The target is Immunity protein 8 from Paenibacillus.

Target sequence: MEFDYCNVELDEMKERLFMEIGCKFQDEPEELYVIQMTGEPSGALKEVRLLFNTMDCRYSFKEDELASLLEYVREQLSSSEYAEWFEALPYYG

Starting binder sequence: SEAVERLAEVLREIRETQRAGKMLSEELYEALEEAKEAVAEEYGEEYLDEVLYEFNRGRLERRR

Here is the predicted structure of the unmutated complex.
Amino acid sequence: MEFDYCNVELDEMKERLFMEIGCKFQDEPEELYVIQMTGEPSGALKEVRLLFNTMDCRYSFKEDELASLLEYVREQLSSSEYAEWFEALPYYG
Amino acid sequence: SEAVERLAEVLREIRETQRAGKMLSEELYEALEEAKEAVAEEYGEEYLDEVLYEFNRGRLERRR
């Protein structure tokens, strides 16, 4: 699983970040999947889903995949106003 | 069928937007829901599911 881009948008109520992360799998390098999730000010990642063409794949993320995803998000947002949201995220849950 | 063709057009635009690394607009999400409803109203929910499965070439199940 390799990450391609990270887009973030603050929700209407200014309480959560909506995030979309483009990703590709090594066995399908030409197909773009999108990881959709929300982040809270406490640093929790919630509702992490793998989508294809906006539809839920019902993918079960492994712990190392979630750790890599969190590291990628922290890197992508490190120079943004949201950098502090993800400083201390432990595990998904 | 016009409803199925409209659904295909919306899905293609979605794919192009995502391949460009852009967030989908609210209008595009609304267009998708309207197109899905039109197919479901004309042909039923089961047919809508079959059409969506074909557009995604089984990707929904491949990663399970």

Every structure and every effect on binding described here comes from a computational prediction, not from a measurement.

The first step makes the substitution R64->N at the binder's C-terminus, and the design ranks about level with the start. R64 lies against the target's R58, putting like charges close together, whereas N64 touches target Y59 and S60 and hydrogen bonds to the S60 backbone. Binder R63 loses its salt bridge to target E28, so gains and losses may cancel. The starting design remains the current lead.

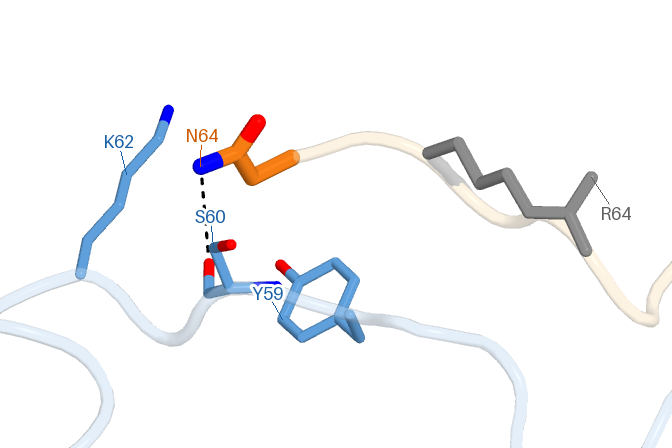
R64->N near target Y59, S60 and K62, with the old binder laid onto the new pose, the old side chain gray, the new one orange and target residues blue. Each close-up shows one of several predicted models, with close polar atoms joined by dashes; the description keeps to bonds found in a majority of the models.

M23->N, in the loop after the binder's first helix, is predicted to diminish binding. Methionine rests on the target's strand residues N7, V8 and E20, and with asparagine the binder can no longer be placed reliably. A short, polar side chain probably covers this surface too poorly.

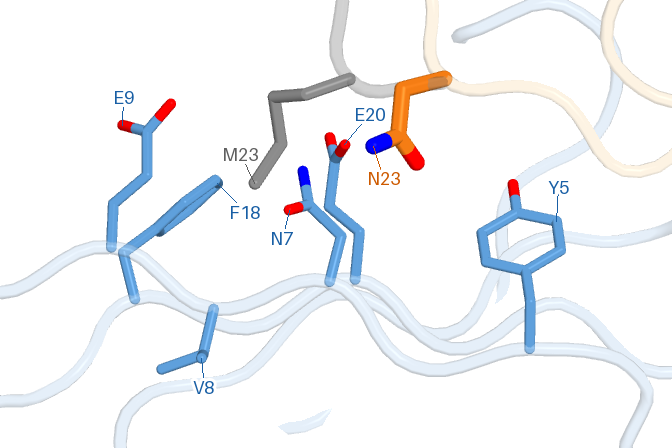
M23->N beside target N7, V8, E9, F18 and E20.

Next, N56->D/R64->E ranks worse than the current lead. N56, in the binder's third helix, touches target F52 and hydrogen bonds to target N53, while R64 sits by target R58. An acid near that arginine might look attractive, but the variant's pose is too uncertain to show new contacts, and neither substitution can be blamed alone.

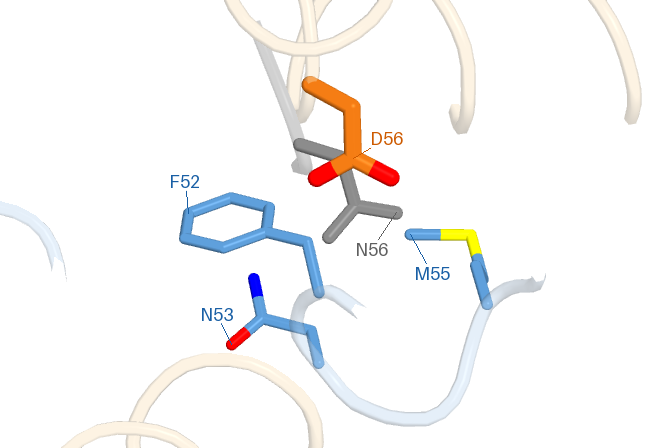
N56->D with target F52, N53 and M55.

N56->S by itself is predicted to be harmless, though no improvement, and is not kept. Serine still touches target F52 but gives up the contact and hydrogen bond with target N53. That bond therefore seems dispensable in this design.

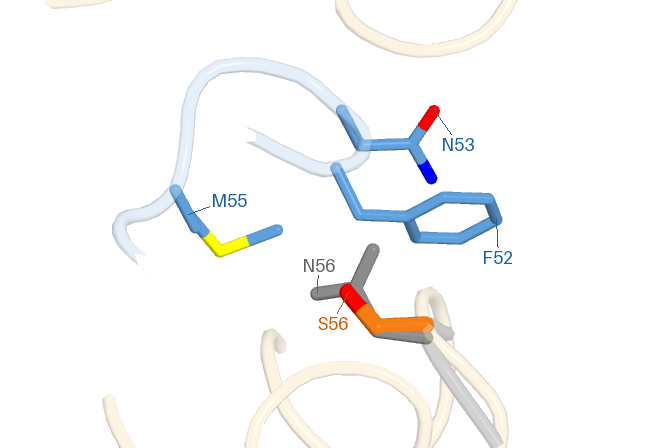
N56->S with target F52, N53 and M55.

The variant Q18->V/L52->I is expected to be a weaker binder. In the current lead, Q18 in the first helix makes a backbone hydrogen bond with target Y5 and leans on target V34, while L52 in the third helix meets target M55. The variant has no dependable pose. Both new residues are beta-branched, which helices tend to disfavor, so either could be responsible.

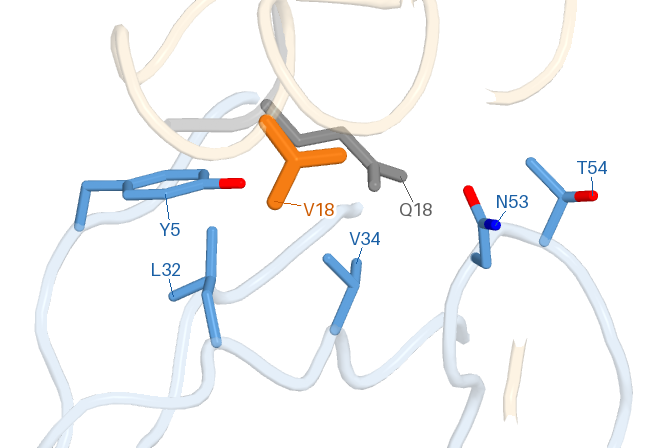
Q18->V near target Y5, L32 and V34, with the variant laid onto the earlier design's pose.

With K22->N/L60->F, the ranking hardly moves and the current lead stays. Binder loop position 22 only grazes target N7 with either side chain. In the fourth helix, F60 contacts target M55 just as leucine does, so the larger ring finds no new partner. Elsewhere, binder R19 loses its salt bridge to target E31.

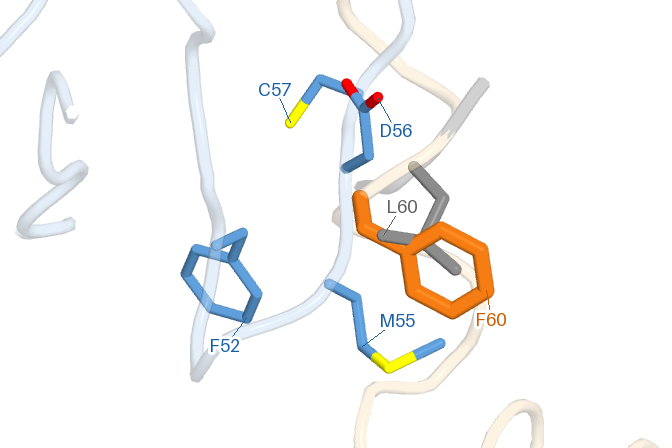
L60->F next to target F52, M55, D56 and C57.

L60->W is likewise about equal by the score and is not carried forward. Leucine touches target M55, but the tryptophan variant is placed too uncertainly to tell whether that contact survives. Together with the previous step, this suggests that extra bulk at binder position 60 offers little.

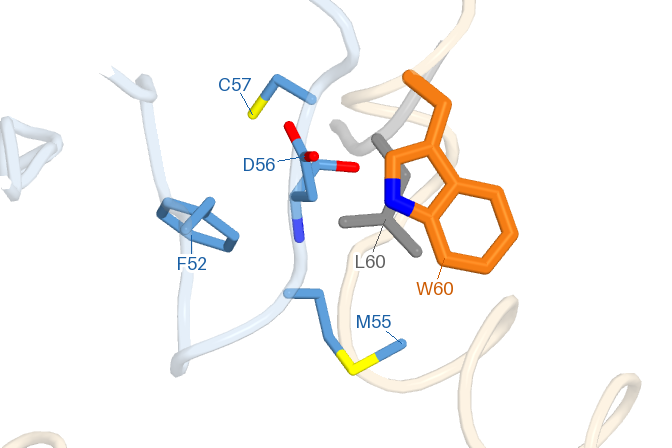
L60->W next to target F52, M55, D56 and C57.

The pair N56->I/R63->L is predicted to be harmful. R63, in the binder's fourth helix, lies against target F25, Y33, L50 and Y59 and forms salt bridges with target D27 and E28. Leucine cannot pair with those acids, nor can the isoleucine side chain replace the hydrogen bond from N56 to target N53. Either loss might matter, and no reliable pose emerges to distinguish them.

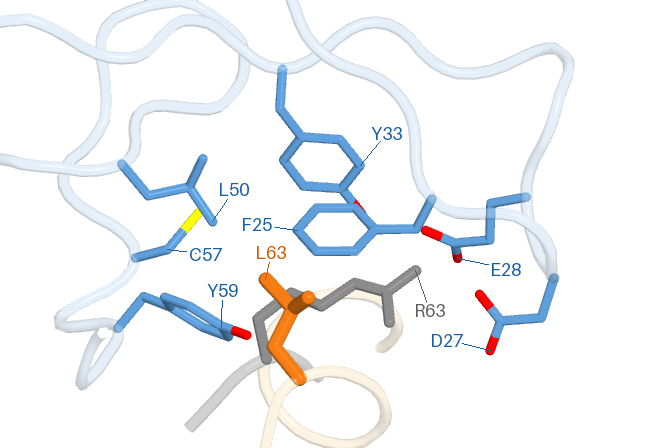
R63->L among target F25, D27, E28, Y33, L50 and Y59.

R15->K/R63->P ranks about the same as the current lead, which is retained. In the first helix, K15 loses arginine's salt bridge to target E31 and only brushes target F52 and N53. P63 keeps just a faint touch on target Y59. New contacts may compensate: binder L11, M23 and R59 reach target N53, E9 and Y33, respectively.

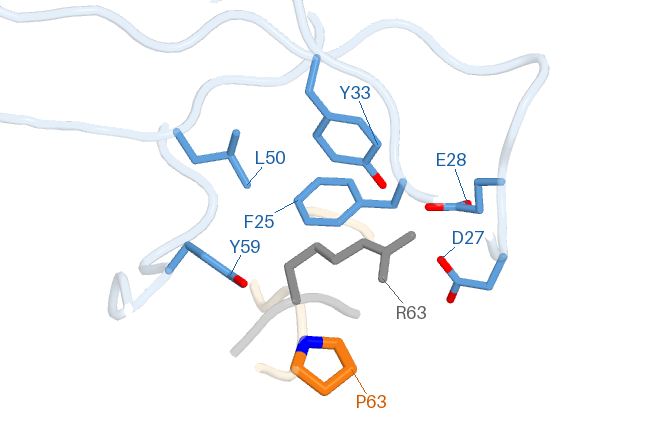
R63->P among target F25, D27, E28, Y33, L50 and Y59.

R59->K/L60->P changes adjacent residues in the fourth helix and is predicted to boost binding greatly. Like arginine, K59 contacts target E28, E31 and F52, though it retains only the salt bridge to E28. Where leucine meets target M55 alone, P60 nestles against target F52, M55 and C57.

Proline's compact ring may fit this nonpolar patch while its rigid backbone steadies the beginning of the helix, but the step does not separate the two effects. Both substitutions are carried forward in what is now the current lead.

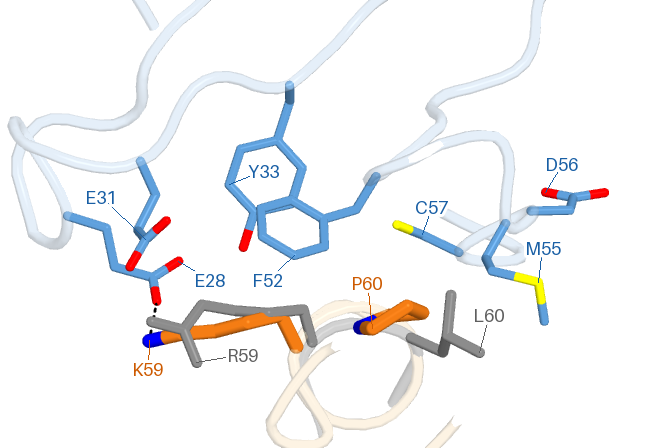
R59->K/L60->P with target E28, E31, F52, M55 and C57.

Against this design, L52->I/R63->N is far inferior by the score. Binder L52 touches target M55, and R63 lies on target F25, Y33 and C57 while pairing with D27 and E28. The variant cannot be positioned with confidence. Asparagine lacks arginine's reach and charge, a plausible cost, although the isoleucine may also contribute.

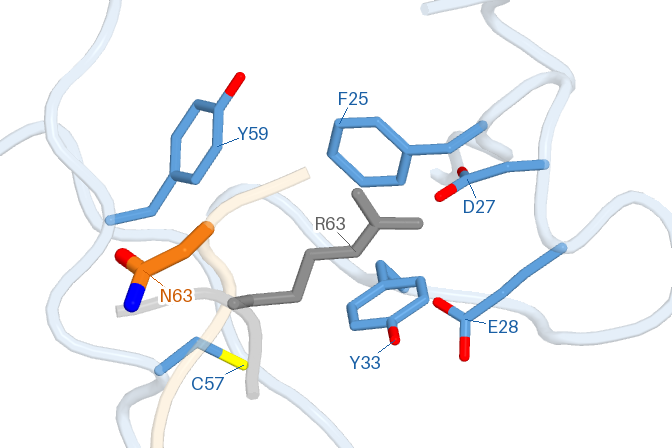
R63->N near target F25, D27, E28, Y33 and C57.

M23->R/F55->D is expected to give a much weaker binder. M23 by now spans target N7, V8, E9, F18 and E20, whereas arginine touches only N7 and pairs with neither acid. In the third helix, D55 turns a glancing contact with target N53 into a hydrogen bond. The lost coverage of the strands probably outweighs that gain.

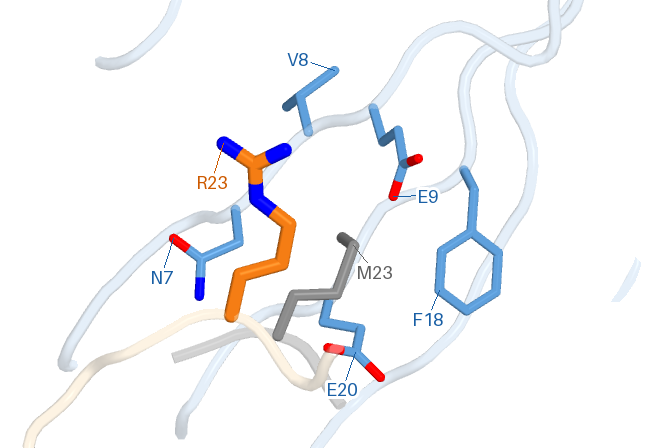
M23->R beside target N7, V8, E9, F18 and E20.

The following step, L32->F/K59->R, ranks far worse. Position 32, in the binder's second helix, touches target T54 either way. R59 regains its salt bridge to target E31, and binder R62 adds bridges to target D27 and E28. These contacts do not explain the drop, but they show that more salt bridges need not mean a better prediction.

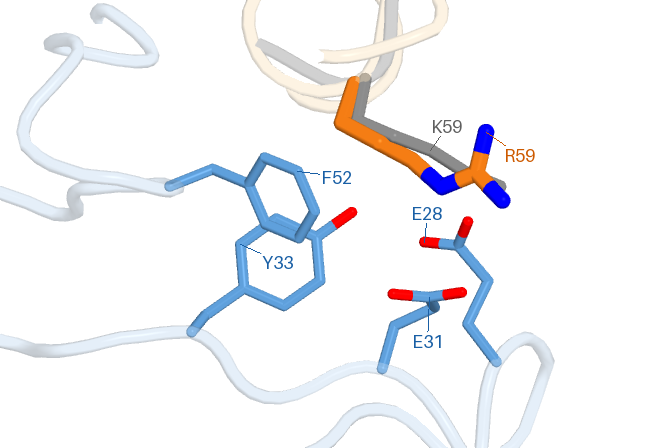
K59->R with target E28, E31, Y33 and F52.

G21->I/R57->K alters two binder loops and is predicted to diminish binding sharply. G21 makes a backbone hydrogen bond with target N7, and R57 forms a salt bridge with target E31. The variant's contacts are uncertain. Glycine allows backbone angles that isoleucine resists, so its loop may be distorted, though the shorter lysine could also play a part.

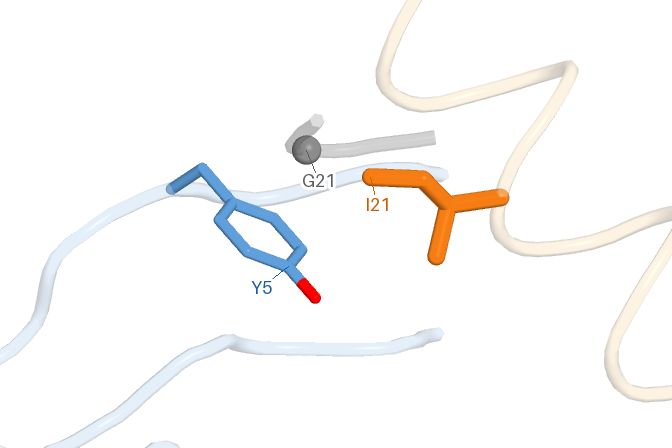
G21->I near target Y5, with the variant laid onto the earlier design's pose.

Q18->Y/M23->Y is much inferior by the score. It replaces both the glutamine that engages target Y5 and V34 and the methionine that covers the strands around target V8 and F18, leaving no trustworthy pose. The rings or their hydroxyl groups may be hard to accommodate, but the trouble could lie at either site.

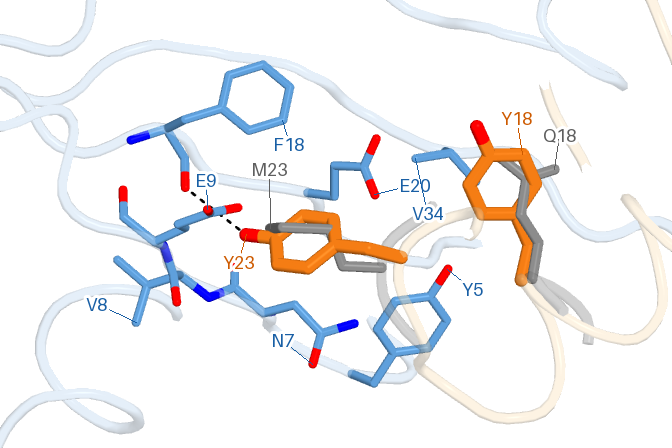
Q18->Y/M23->Y with target Y5, N7, V8, F18, E20 and V34.

M23->F alone is predicted to be helpful and joins the current lead. Phenylalanine covers the same target residues as methionine, N7, V8, E9, F18 and E20, although binder Y29 loses its hydrogen bond to target E20. A flat, nonpolar ring probably fits this strand surface more snugly. That reading agrees with the poorer variants carrying asparagine, arginine or tyrosine here, all of which bring polar groups, though the last two came with other substitutions.

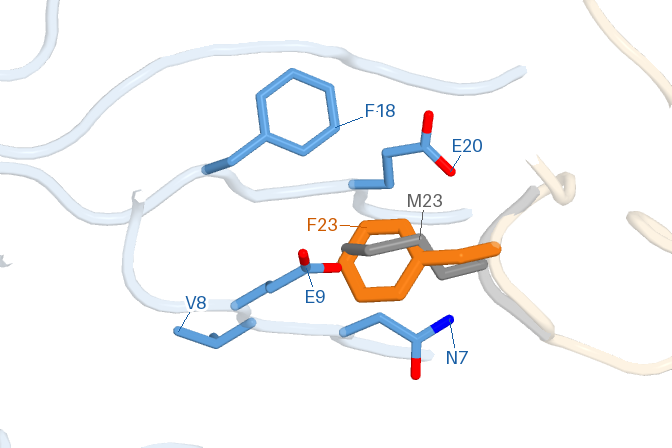
M23->F beside target N7, V8, E9, F18 and E20.

R19->K/K59->N ranks worse than the updated lead. K19, in the first helix, makes firmer contact with target L32 than arginine does. N59 touches target Y33 and F52, but trades lysine's salt bridges, here to both target E28 and E31, for a hydrogen bond to E31. Losing positive charge beside this acidic loop is a likely cause, though not an isolated one.

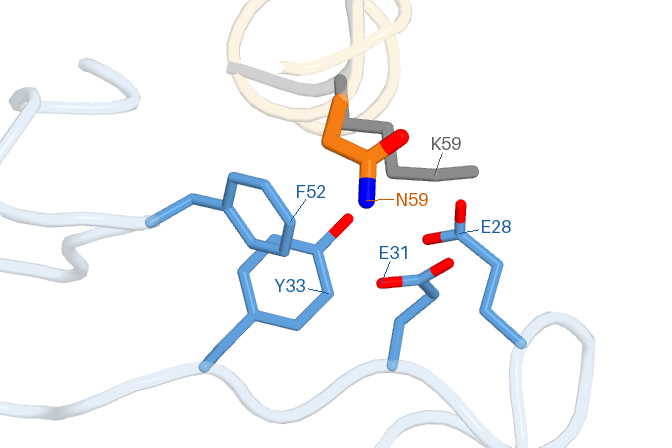
K59->N with target E28, E31, Y33 and F52.

R63->P, this time on its own, is predicted to be very harmful. Arginine lies against target F25, Y33, C57 and Y59 and pairs with D27 and E28, and with proline the binder's placement becomes doubtful. The same substitution is tolerated alongside R15->K in the starting design, so its effect appears to depend on context. Perhaps the current lead relies more on R63, or its fourth helix cannot take another proline after P60.

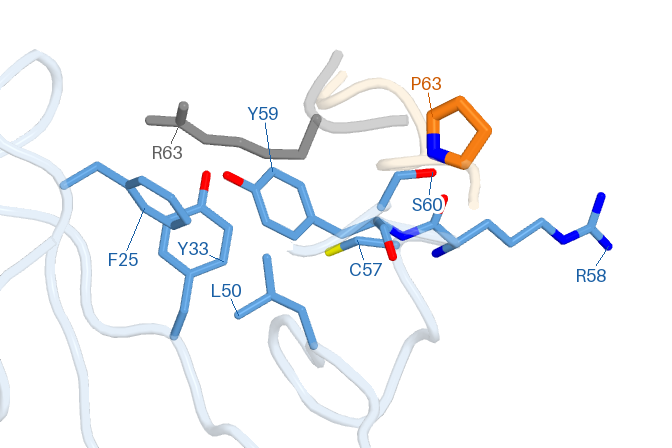
R63->P near target F25, Y33, C57 and Y59, with the variant laid onto the earlier design's pose.

With A3->L/F55->L, the design is expected to be a stronger binder and becomes the current lead. Position 3, in the first helix, has no lasting target contact before or after, and L55 loses phenylalanine's faint touch on target N53. Elsewhere, binder R62 gains packing and a salt bridge with target E28. Any benefit is probably indirect, and neither substitution can take the credit alone.

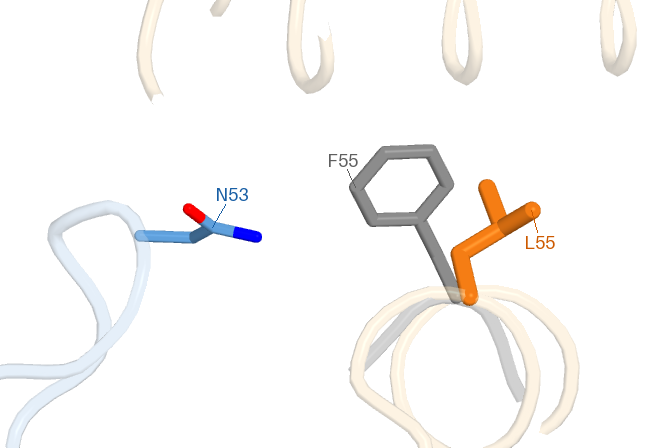
F55->L near target N53.

The best design overall carries A3->L/M23->F/F55->L/R59->K/L60->P. It ranks far better than the start, and its interface is predicted with confidence.

Final binder sequence: SELVERLAEVLREIRETQRAGKFLSEELYEALEEAKEAVAEEYGEEYLDEVLYELNRGKPERRR

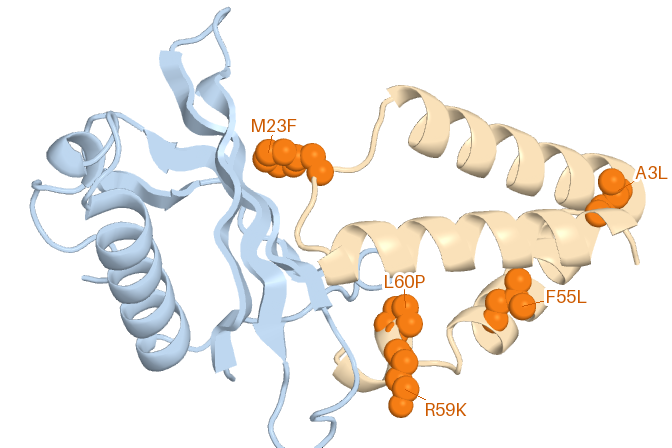
The whole final complex, with the target pale blue, the binder pale orange and side chains that differ from the start as orange spheres.

On the target's strands, the predictions favor a broad, nonpolar side chain at binder position 23, with phenylalanine the best of those tried against target N7, V8, E9, F18 and E20. Nearby, they favor keeping binder Q18 and G21, which make backbone hydrogen bonds with target Y5 and N7. Along the target loop from F52 to C57, binder I14, L32, L52 and P60 supply nonpolar contacts, while a small, neutral, polar residue suits position 56.

For the target's acidic D27, E28 and E31, the predictions favor positive side chains at binder positions 57, 59, 62 and 63. The preferred arrangement has lysine at 59 together with proline at 60, and arginine at 63, where it can both pair with the acids and lie against target F25 and Y33.

The predictions argue against polar or charged residues at binder position 23 and against replacing R63 once K59 and P60 are present, and they show no gain from large rings at position 60. Replacing Q18, G21, L52 or K59 also looks unfavorable, although that evidence comes only from paired substitutions.